Side-chain swaps in a minibinder designed against fructose-bisphosphate aldolase

The target is a eukaryotic fructose-bisphosphate aldolase.

Target sequence: MDGEHSLEICQYWTTKVITECYKALCDYNVILEGTLLKPNMVLPGTSCKAQATPEQIGRATLTALQRSVPVAVPAICFLSGGQSEEEATVNLNAINAIKDKRPWHVTFSFGRALQKSALLTWAKDPSNMQAVHEVFLRRCKANSEAVQGIYGGDAATSESKQSLFTKNYTY

Starting binder sequence: GLKLLSEDKVDTLIILDLEDDDGNLYLVSFDEYDPSTYNVMYQEDGDYYIAEFYNGKIIDVEVYRANQ

Predicted structure:
């Protein structure tokens, strides 16, 4: 119950914040068709002890966007927001697997959550750039499938499921 | 300077492999709808970096410090 309660609170505030942002943009006569929204997904807070499923995250996220993002906005590009590579891909897929109509393209801007496992592969074998490419392209393909809502989980690795940067410490 | 070694596209994501005159490698990625923001993966002094750029300026950097 705590996880669902935390998710509902996060959904509420995400909706409110985005609504306030678009109110301000409209007040200043910003042409929304020339903008992109780069939000975080609706996730349980770090203080939440309960887990949320990708389906719950996907629904909460899509509902917040449906209530707050004007049709004029061409795309919503999710940030990874501290999620692992696989978490971000799975949750993007859950959003796009919902069959609701949506007026905007829903995609990703995952920076580190796209490149972490490729970086680790490079660090482990600096001379094998082909392996680095294969790992990176596998993540890109997984996220392309997630944009279509058809990601089956076949790109998951132990590296893609974990945070790779812990601090400024040498290993 | 920079030599393009390869270019790939997956959905809207553009991926470039570049090499400088000293043989250093750079993996650059960006979305075709948002080219002002791009990511560069590179190595320097034994450490590995992912840097995010906005309009040519670094706005975020993560580092993996190599063990030896």
């Amino acid at each position: 119950m705590d996880g669902e309660h935390s998710l509902e609170i996060c959904q509420y505030w995400t909706t409110k914040v985005i609504t306030e942002c678009y109110k301000a943009l409209c007040d200043y006569n910003v042409i929304l068709e020339g903008t992109l929204l780069k939000p975080n997904m609706v996730l349980p807070g770090t203080s939440c002890k309960a887990q949320a499923t990708p389906e719950q995250i996907g629904r909460a996220t899509l509902t917040a966007l449906q209530r707050s993002v004007p049709v004029a906005v061409p795309a919503i590009c999710f940030l990874s927001g501290g999620q692992s590579e696989e978490e971000a891909t799975v949750n993007l897929n859950a959003i796009n697997a919902i069959k609701d109509k949506r007026p905007w393209h829903v995609t990703f801007s995952f920076g580190r959550a796209l490149q972490k496992s490729a970086l680790l592969t490079w660090a482990k074998d600096p001379s094998n750039m082909q392996a680095v490419h294969e790992v990176f392209l596998r993540r890109c393909k997984a996220n392309s499938e997630a944009v279509q809502g058809i990601y089956g989980g076949d790109a998951a690795t132990s590296e893609s499921k974990q945070s790779l940067f812990t601090k400024n410490y040498t290993y | 300077g920079l030599k393009l070694l390869s270019e790939d596209k997956v959905d809207t994501l553009i991926i470039l492999d570049l090499e400088d005159d000293d043989g250093n490698l750079y993996l650059v990625s960006f979305d075709e709808y948002d080219p002002s923001t791009y990511n560069v993966m590179y190595q320097e002094d034994g450490d590995y970096y992912i840097a995010e750029f906005y309009n040519g300026k670094i706005i975020d950097v993560e580092v993996y410090r190599a063990n030896q």

Nothing here is measured by experiment; all structures and effects on binding are computational predictions.

Mutant 1 applies D34->A + Q43->L + Y48->S to the starting binder. D34 forms a salt bridge with target K38, Q43 rests on target W122, and Y48 covers target L119, W122 and A123. Predicted affinity is essentially unchanged, so the starting design remains the parent. In a shifted pose, A34 touches target L36, L43 meets target W122 and M129, and S48 hydrogen-bonds to target Y171. These new contacts may offset the lost salt bridge and aromatic ring.

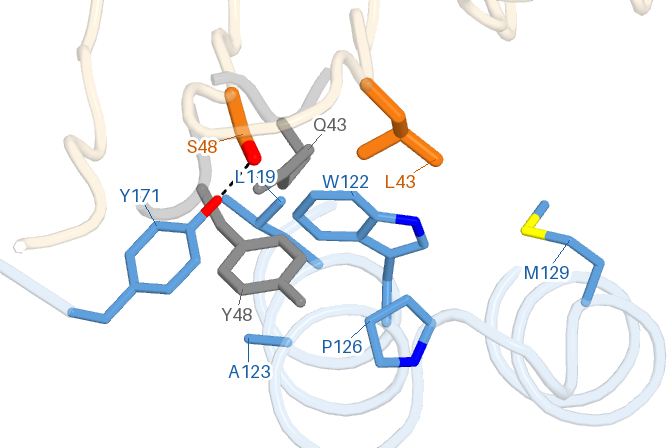
Y48->S and Q43->L near target L119, W122, M129 and Y171, with old side chains in gray, new ones in orange and target residues in blue. Each close-up shows one of several predicted models, with close polar atoms joined by dashes; the text follows the consensus of the predictions, so the two can differ.

Mutant 2 carries Q43->F alone, replacing the glutamine that lies against target W122. It underperforms in silico. No reliable pose emerges, so whether the rigid ring fits poorly in this setting remains open.

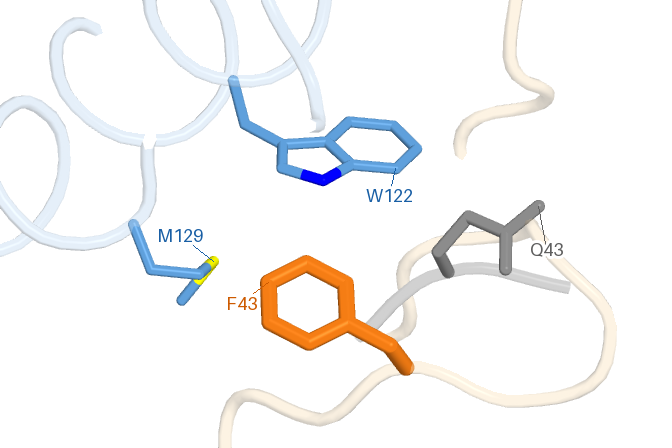
Q43->F beside target W122 and M129.

Mutant 3 combines V10->F + I15->L + Y48->L. V10 contacts target C140, I15 contacts target F136, and Y48 spans the target helix at L119, W122 and A123. The result is a predicted loss, with the binder's placement uncertain. All three swaps remain hydrophobic but alter shape, and their effects cannot be separated.

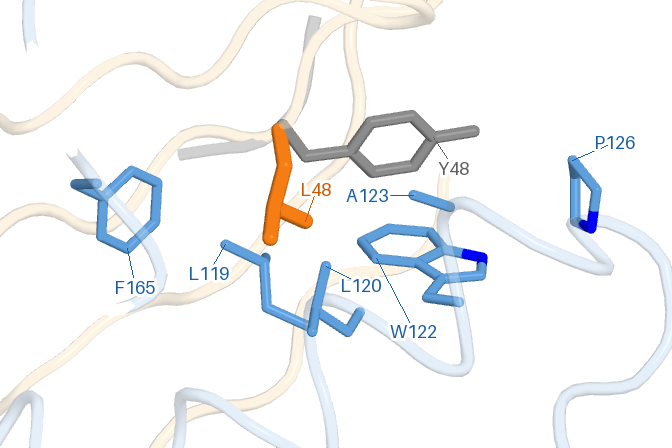
Y48->L, overlaid on the parent's pose, near target L119, W122 and A123.

In mutant 4, E62->D shortens an acid that both leans on target R112 and pairs with its charge. It performs about as well as the parent in silico and is not retained. D62 still touches R112 but trades the salt bridge for a hydrogen bond to target T166, apparently an even exchange.

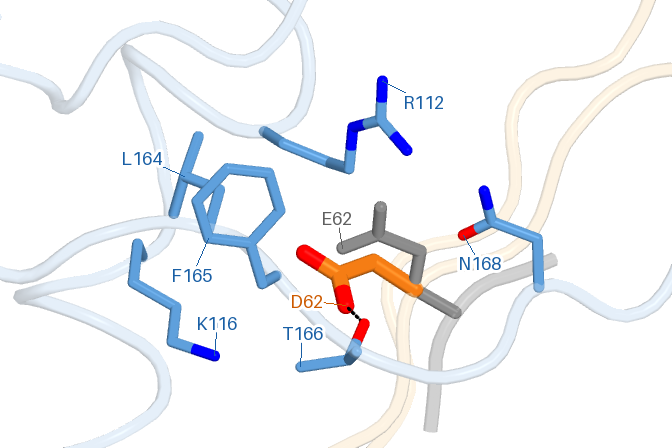
E62->D with target R112 and T166.

Mutant 5 comprises L25->H + Q43->F + E62->D + A66->P. L25 sits on target W122 and M129, Q43 on W122 and E62 against target R112, while the loop residue A66 has no lasting contact. The set is expected to enhance affinity and becomes the parent. H25, F43 and D62 keep their predecessors' partners, including the salt bridge, and P66 makes no regular contact. Since Q43->F alone is unfavorable and E62->D neutral, the gain probably depends on the combination. Histidine may suit the neighboring phenylalanine, or proline may stiffen the loop, but the contacts do not settle this.

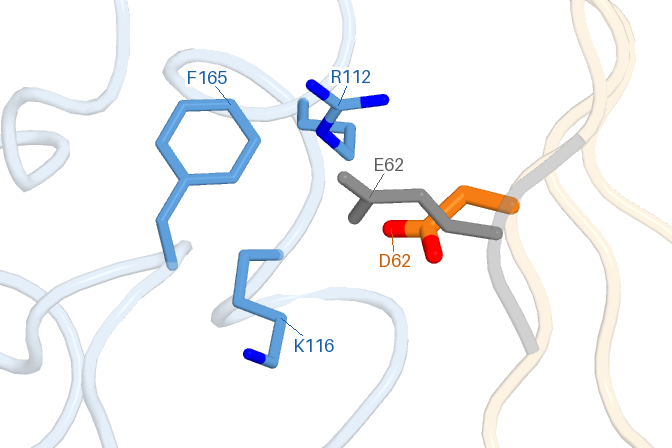
E62->D near target R112, K116 and F165.

Mutant 6 introduces Y42->A + Y49->W + D60->L. The two tyrosines only graze target W122 and L119, respectively, whereas D60 forms a salt bridge with target R112. A large predicted loss follows. None of the new residues holds a contact, the pose moves, and binder D17 leaves target H133. Removing the charge pair is a plausible cause, although the tyrosine swaps could also disturb the binder's sheet.

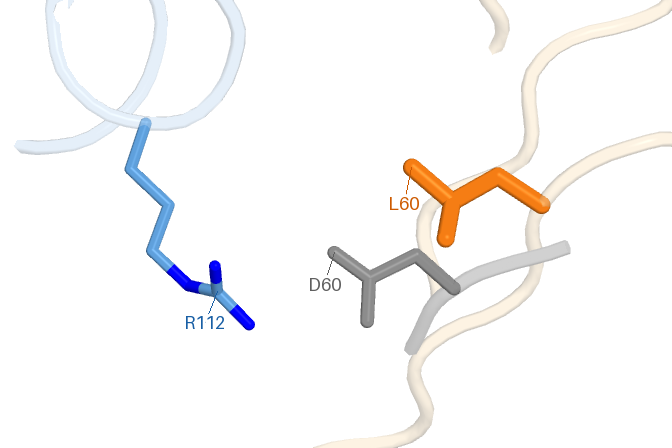
D60->L with target R112.

Mutant 7 makes the single swap Y48->A, removing the ring that covers target L119, W122 and A123. It is far inferior by the score. A48 reaches only W122, and as the binder shifts, its H25 and M41 both lose that tryptophan. In this parent, the tyrosine seems to help seat the sheet on the target helix.

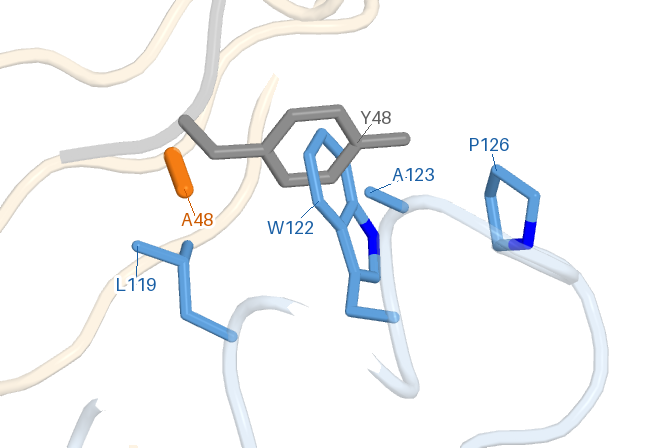
Y48->A against target L119, W122 and A123.

Mutant 8 contains V10->K + Y49->W + I50->V. V10 lies on target C140, Y49 brushes target L119, and I50 rests on target Q115 and L119. These swaps are expected to reduce affinity sharply, and the complex cannot be modelled with confidence. Lysine could be unwelcome near target K141, and valine offers less packing surface than isoleucine, but neither idea is tested separately.

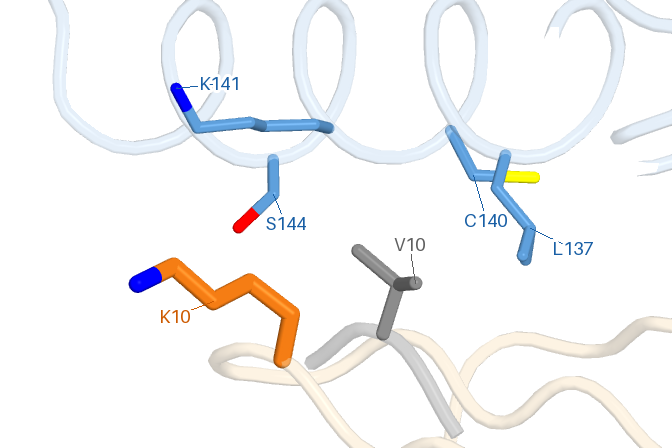
V10->K near target L137, C140, K141 and S144.

Mutant 9 joins V10->D + D34->V + D60->S. V10 contacts target C140, D34 touches target L36 and pairs with target K38, and D60 pairs with target R112. The mutant underperforms badly in silico. D10 meets target K141 and hydrogen-bonds to target S144, V34 lies on target L36 and C77, and S60 has no stable partner. The new contacts probably fail to make up for two lost salt bridges and the lost packing on C140.

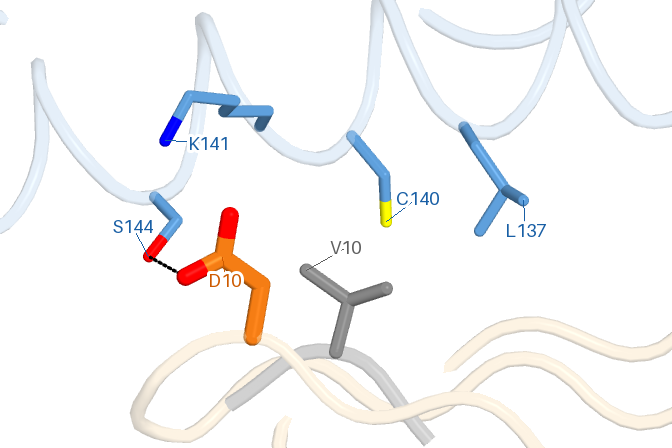
V10->D among target C140, K141 and S144.

Mutant 10 consists of S36->D + Y48->A + V61->A. Of these binder residues, only Y48 consistently engages the target, at L119, W122 and A123. The outcome is a predicted gain, and this mutant becomes the parent. A48 again touches only W122, while D36 and A61 stay clear of the target. The pose shifts so that binder D8 hydrogen-bonds to target H133, I15 reaches target L137 and Y33 meets target H105, while D17 loses its hold on H133. Because Y48->A alone is strongly unfavorable, one or both of the other swaps apparently compensate indirectly, perhaps by altering how the binder sits.

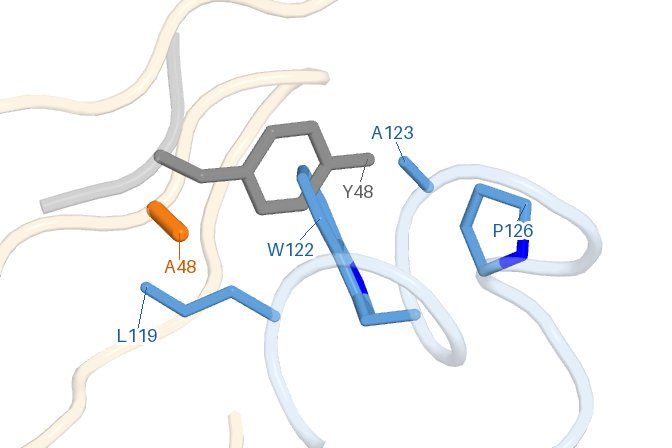
Y48->A with target L119, W122, A123 and P126.

In mutant 11, D17->L replaces an acid that now only skims target H133. It outperforms the parent in silico and takes its place. L17 packs against H133, and binder L27 gains contact with target F136. With the aspartate's hydrogen bond already gone, a nonpolar side chain likely makes better use of the position, covering the histidine without the cost of shielding a charge from water.

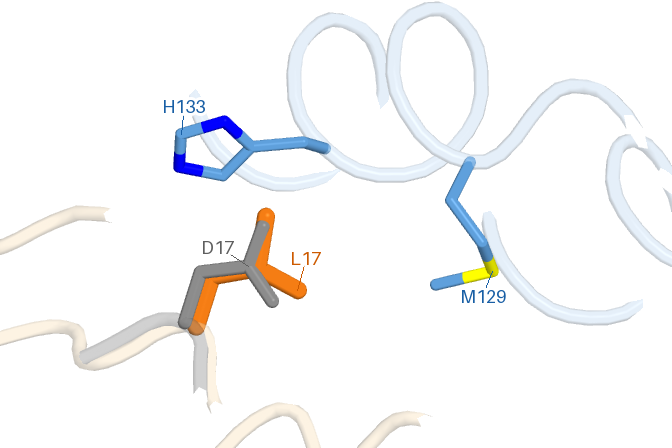
D17->L beside target M129 and H133.

Mutant 12 brings together L13->I + L17->A + F43->Y + A48->N. L13 contacts target F108 and C140, L17 target H133, F43 target L119, W122 and M129, and A48 also W122. The predicted loss is large, and no dependable pose is found. Trimming L17 and adding polar groups near W122 may both erode hydrophobic packing.

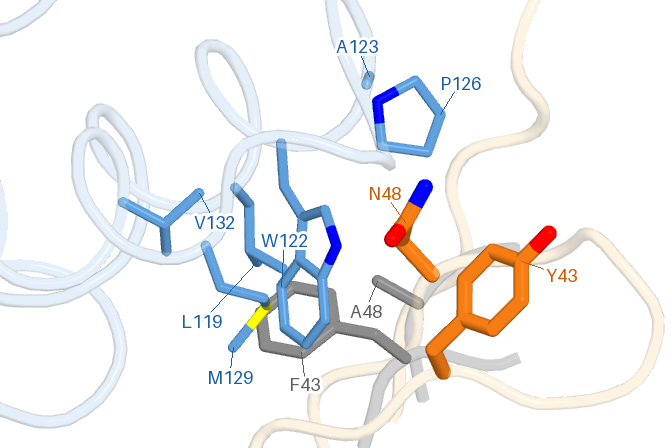
F43->Y and A48->N near target L119, W122 and M129.

Mutant 13 has only F43->L, at the ring that spans target L119, W122 and M129. The swap is expected to reduce affinity. L43 retains W122 and M129 but misses L119, and binder M41 loses target A118. Although leucine is tolerated in mutant 1, the present parent seems to need the broader ring, perhaps because Y48 no longer covers L119.

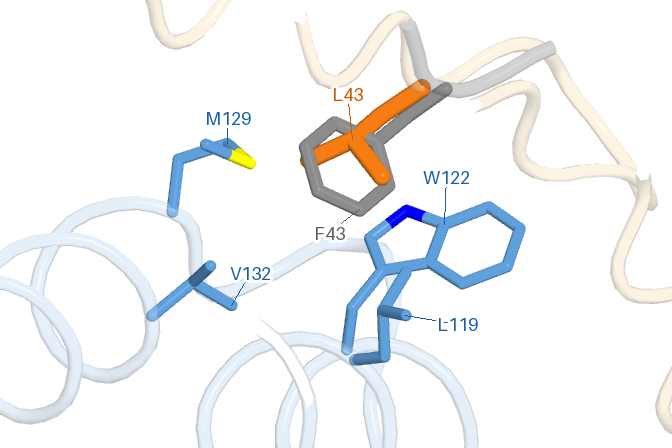
F43->L among target L119, W122 and M129.

Mutant 14 is Y33->Q + D34->E + F43->M + D62->Q. Y33 lies on target H105, D34 on target L36 and K38, F43 on target L119, W122 and M129, and D62 pairs with target R112. By the score it is markedly inferior, and its binding mode is unresolved. Two aromatic rings and a charge disappear together, and any of these changes could contribute.

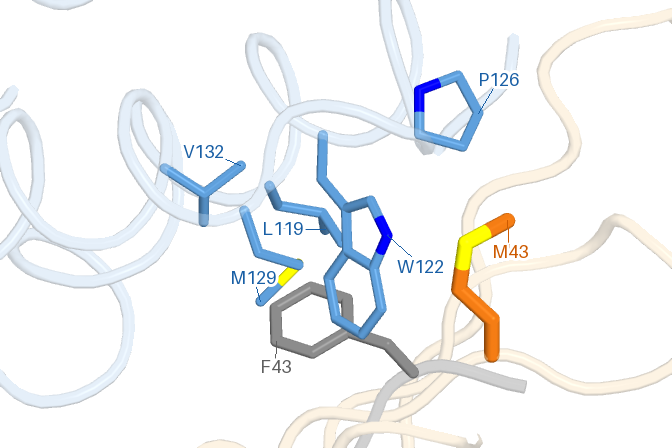
F43->M near target L119, W122 and M129.

Mutant 15 makes the swaps I15->T + L17->K + D60->V + D62->E. I15 contacts target F136, L137 and C140, L17 covers target H133, and both aspartates pair with target R112. Affinity is expected to fall substantially. T15 keeps only F136, K17 stays on H133, and E62 preserves its salt bridge, but V60 loses contact. Thinner hydrophobic packing and one fewer acid at R112 are likely reasons.

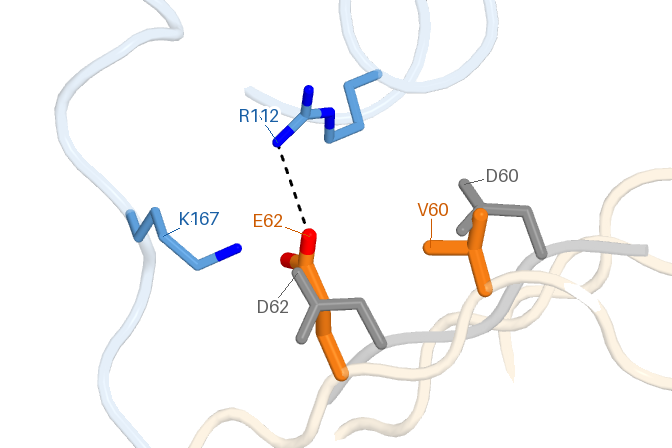
D62->E and D60->V with target R112 and K167.

Mutant 16 combines L17->F + F43->R + I59->V. L17 rests on target H133 and F43 on target L119, W122 and M129, while I59 has no persistent partner. The mutant underperforms by a wide margin in silico. In a displaced pose, F17 contacts M129 instead of H133, and V59 remains unengaged. R43 touches target W122 and P126 and hydrogen-bonds to the W122 backbone, but gives up L119 and M129. A charged group is probably a poor substitute for the ring on this nonpolar patch.

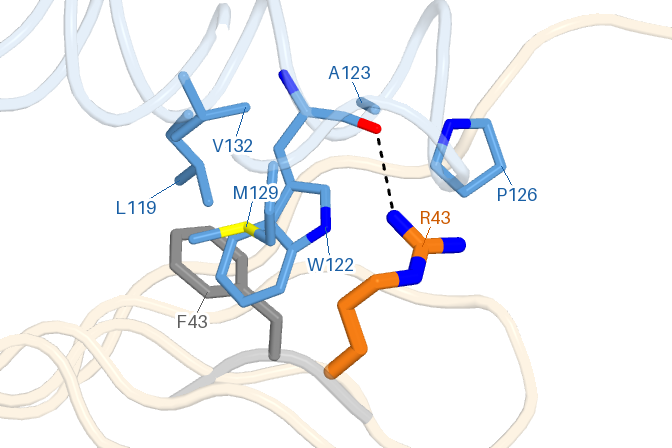
F43->R near target L119, W122, P126 and M129.

Mutant 17 carries D8->F + L17->Q + H25->F + D34->E. D8 hydrogen-bonds to target H133 and touches target L137, L17 lies on H133, H25 on target M129, and D34 on target L36 and K38. A steep loss is predicted. F8 keeps L137 but cannot form the hydrogen bond, while the other three retain their partners and binder T37 loses its hydrogen bond to K38. Fewer polar anchors and a less hydrophobic residue 17 may contribute, though the contacts explain the size of the drop only in part.

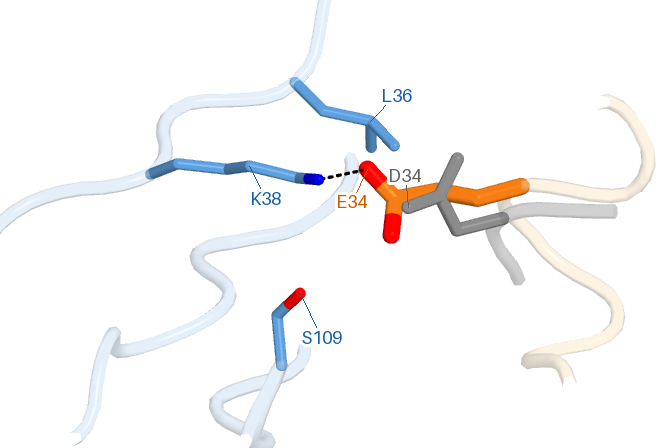
D34->E with target L36, K38 and S109.

The best design overall is mutant 11, which carries D17->L + L25->H + S36->D + Q43->F + Y48->A + V61->A + E62->D + A66->P. It far outperforms the starting design in silico, and its interface is modelled with confidence.

Final binder sequence: GLKLLSEDKVDTLIILLLEDDDGNHYLVSFDEYDPDTYNVMYFEDGDAYIAEFYNGKIIDADVYRPNQ

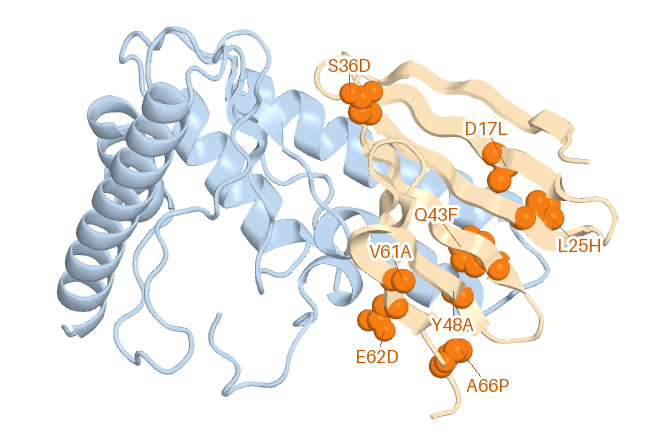
The final complex, with the target in pale blue, the binder in pale orange and side chains that differ from the start as orange spheres.

For this target, the predictions favor a sheet that lays nonpolar side chains across two helices. Binder V10, L13, I15, L17 and L27 cover the target surface from H133 to K141, while M41, F43, I50 and Y64 cover the region around target L119 and W122. Single swaps in the later parents support leucine over aspartate at binder position 17 and phenylalanine over leucine at 43. Around this core, the favored design places acids at binder positions 60 and 62 for target R112 and at 34 for target K38, with D8 hydrogen-bonding to target H133.

The predictions argue against removing the acid at binder position 60 or putting polar or charged residues at 10, 15 and 17, although that evidence comes largely from combined swaps. They also caution against transferring F43 or A48 in isolation, since each gives a predicted loss when introduced alone and enters the best design only alongside other swaps.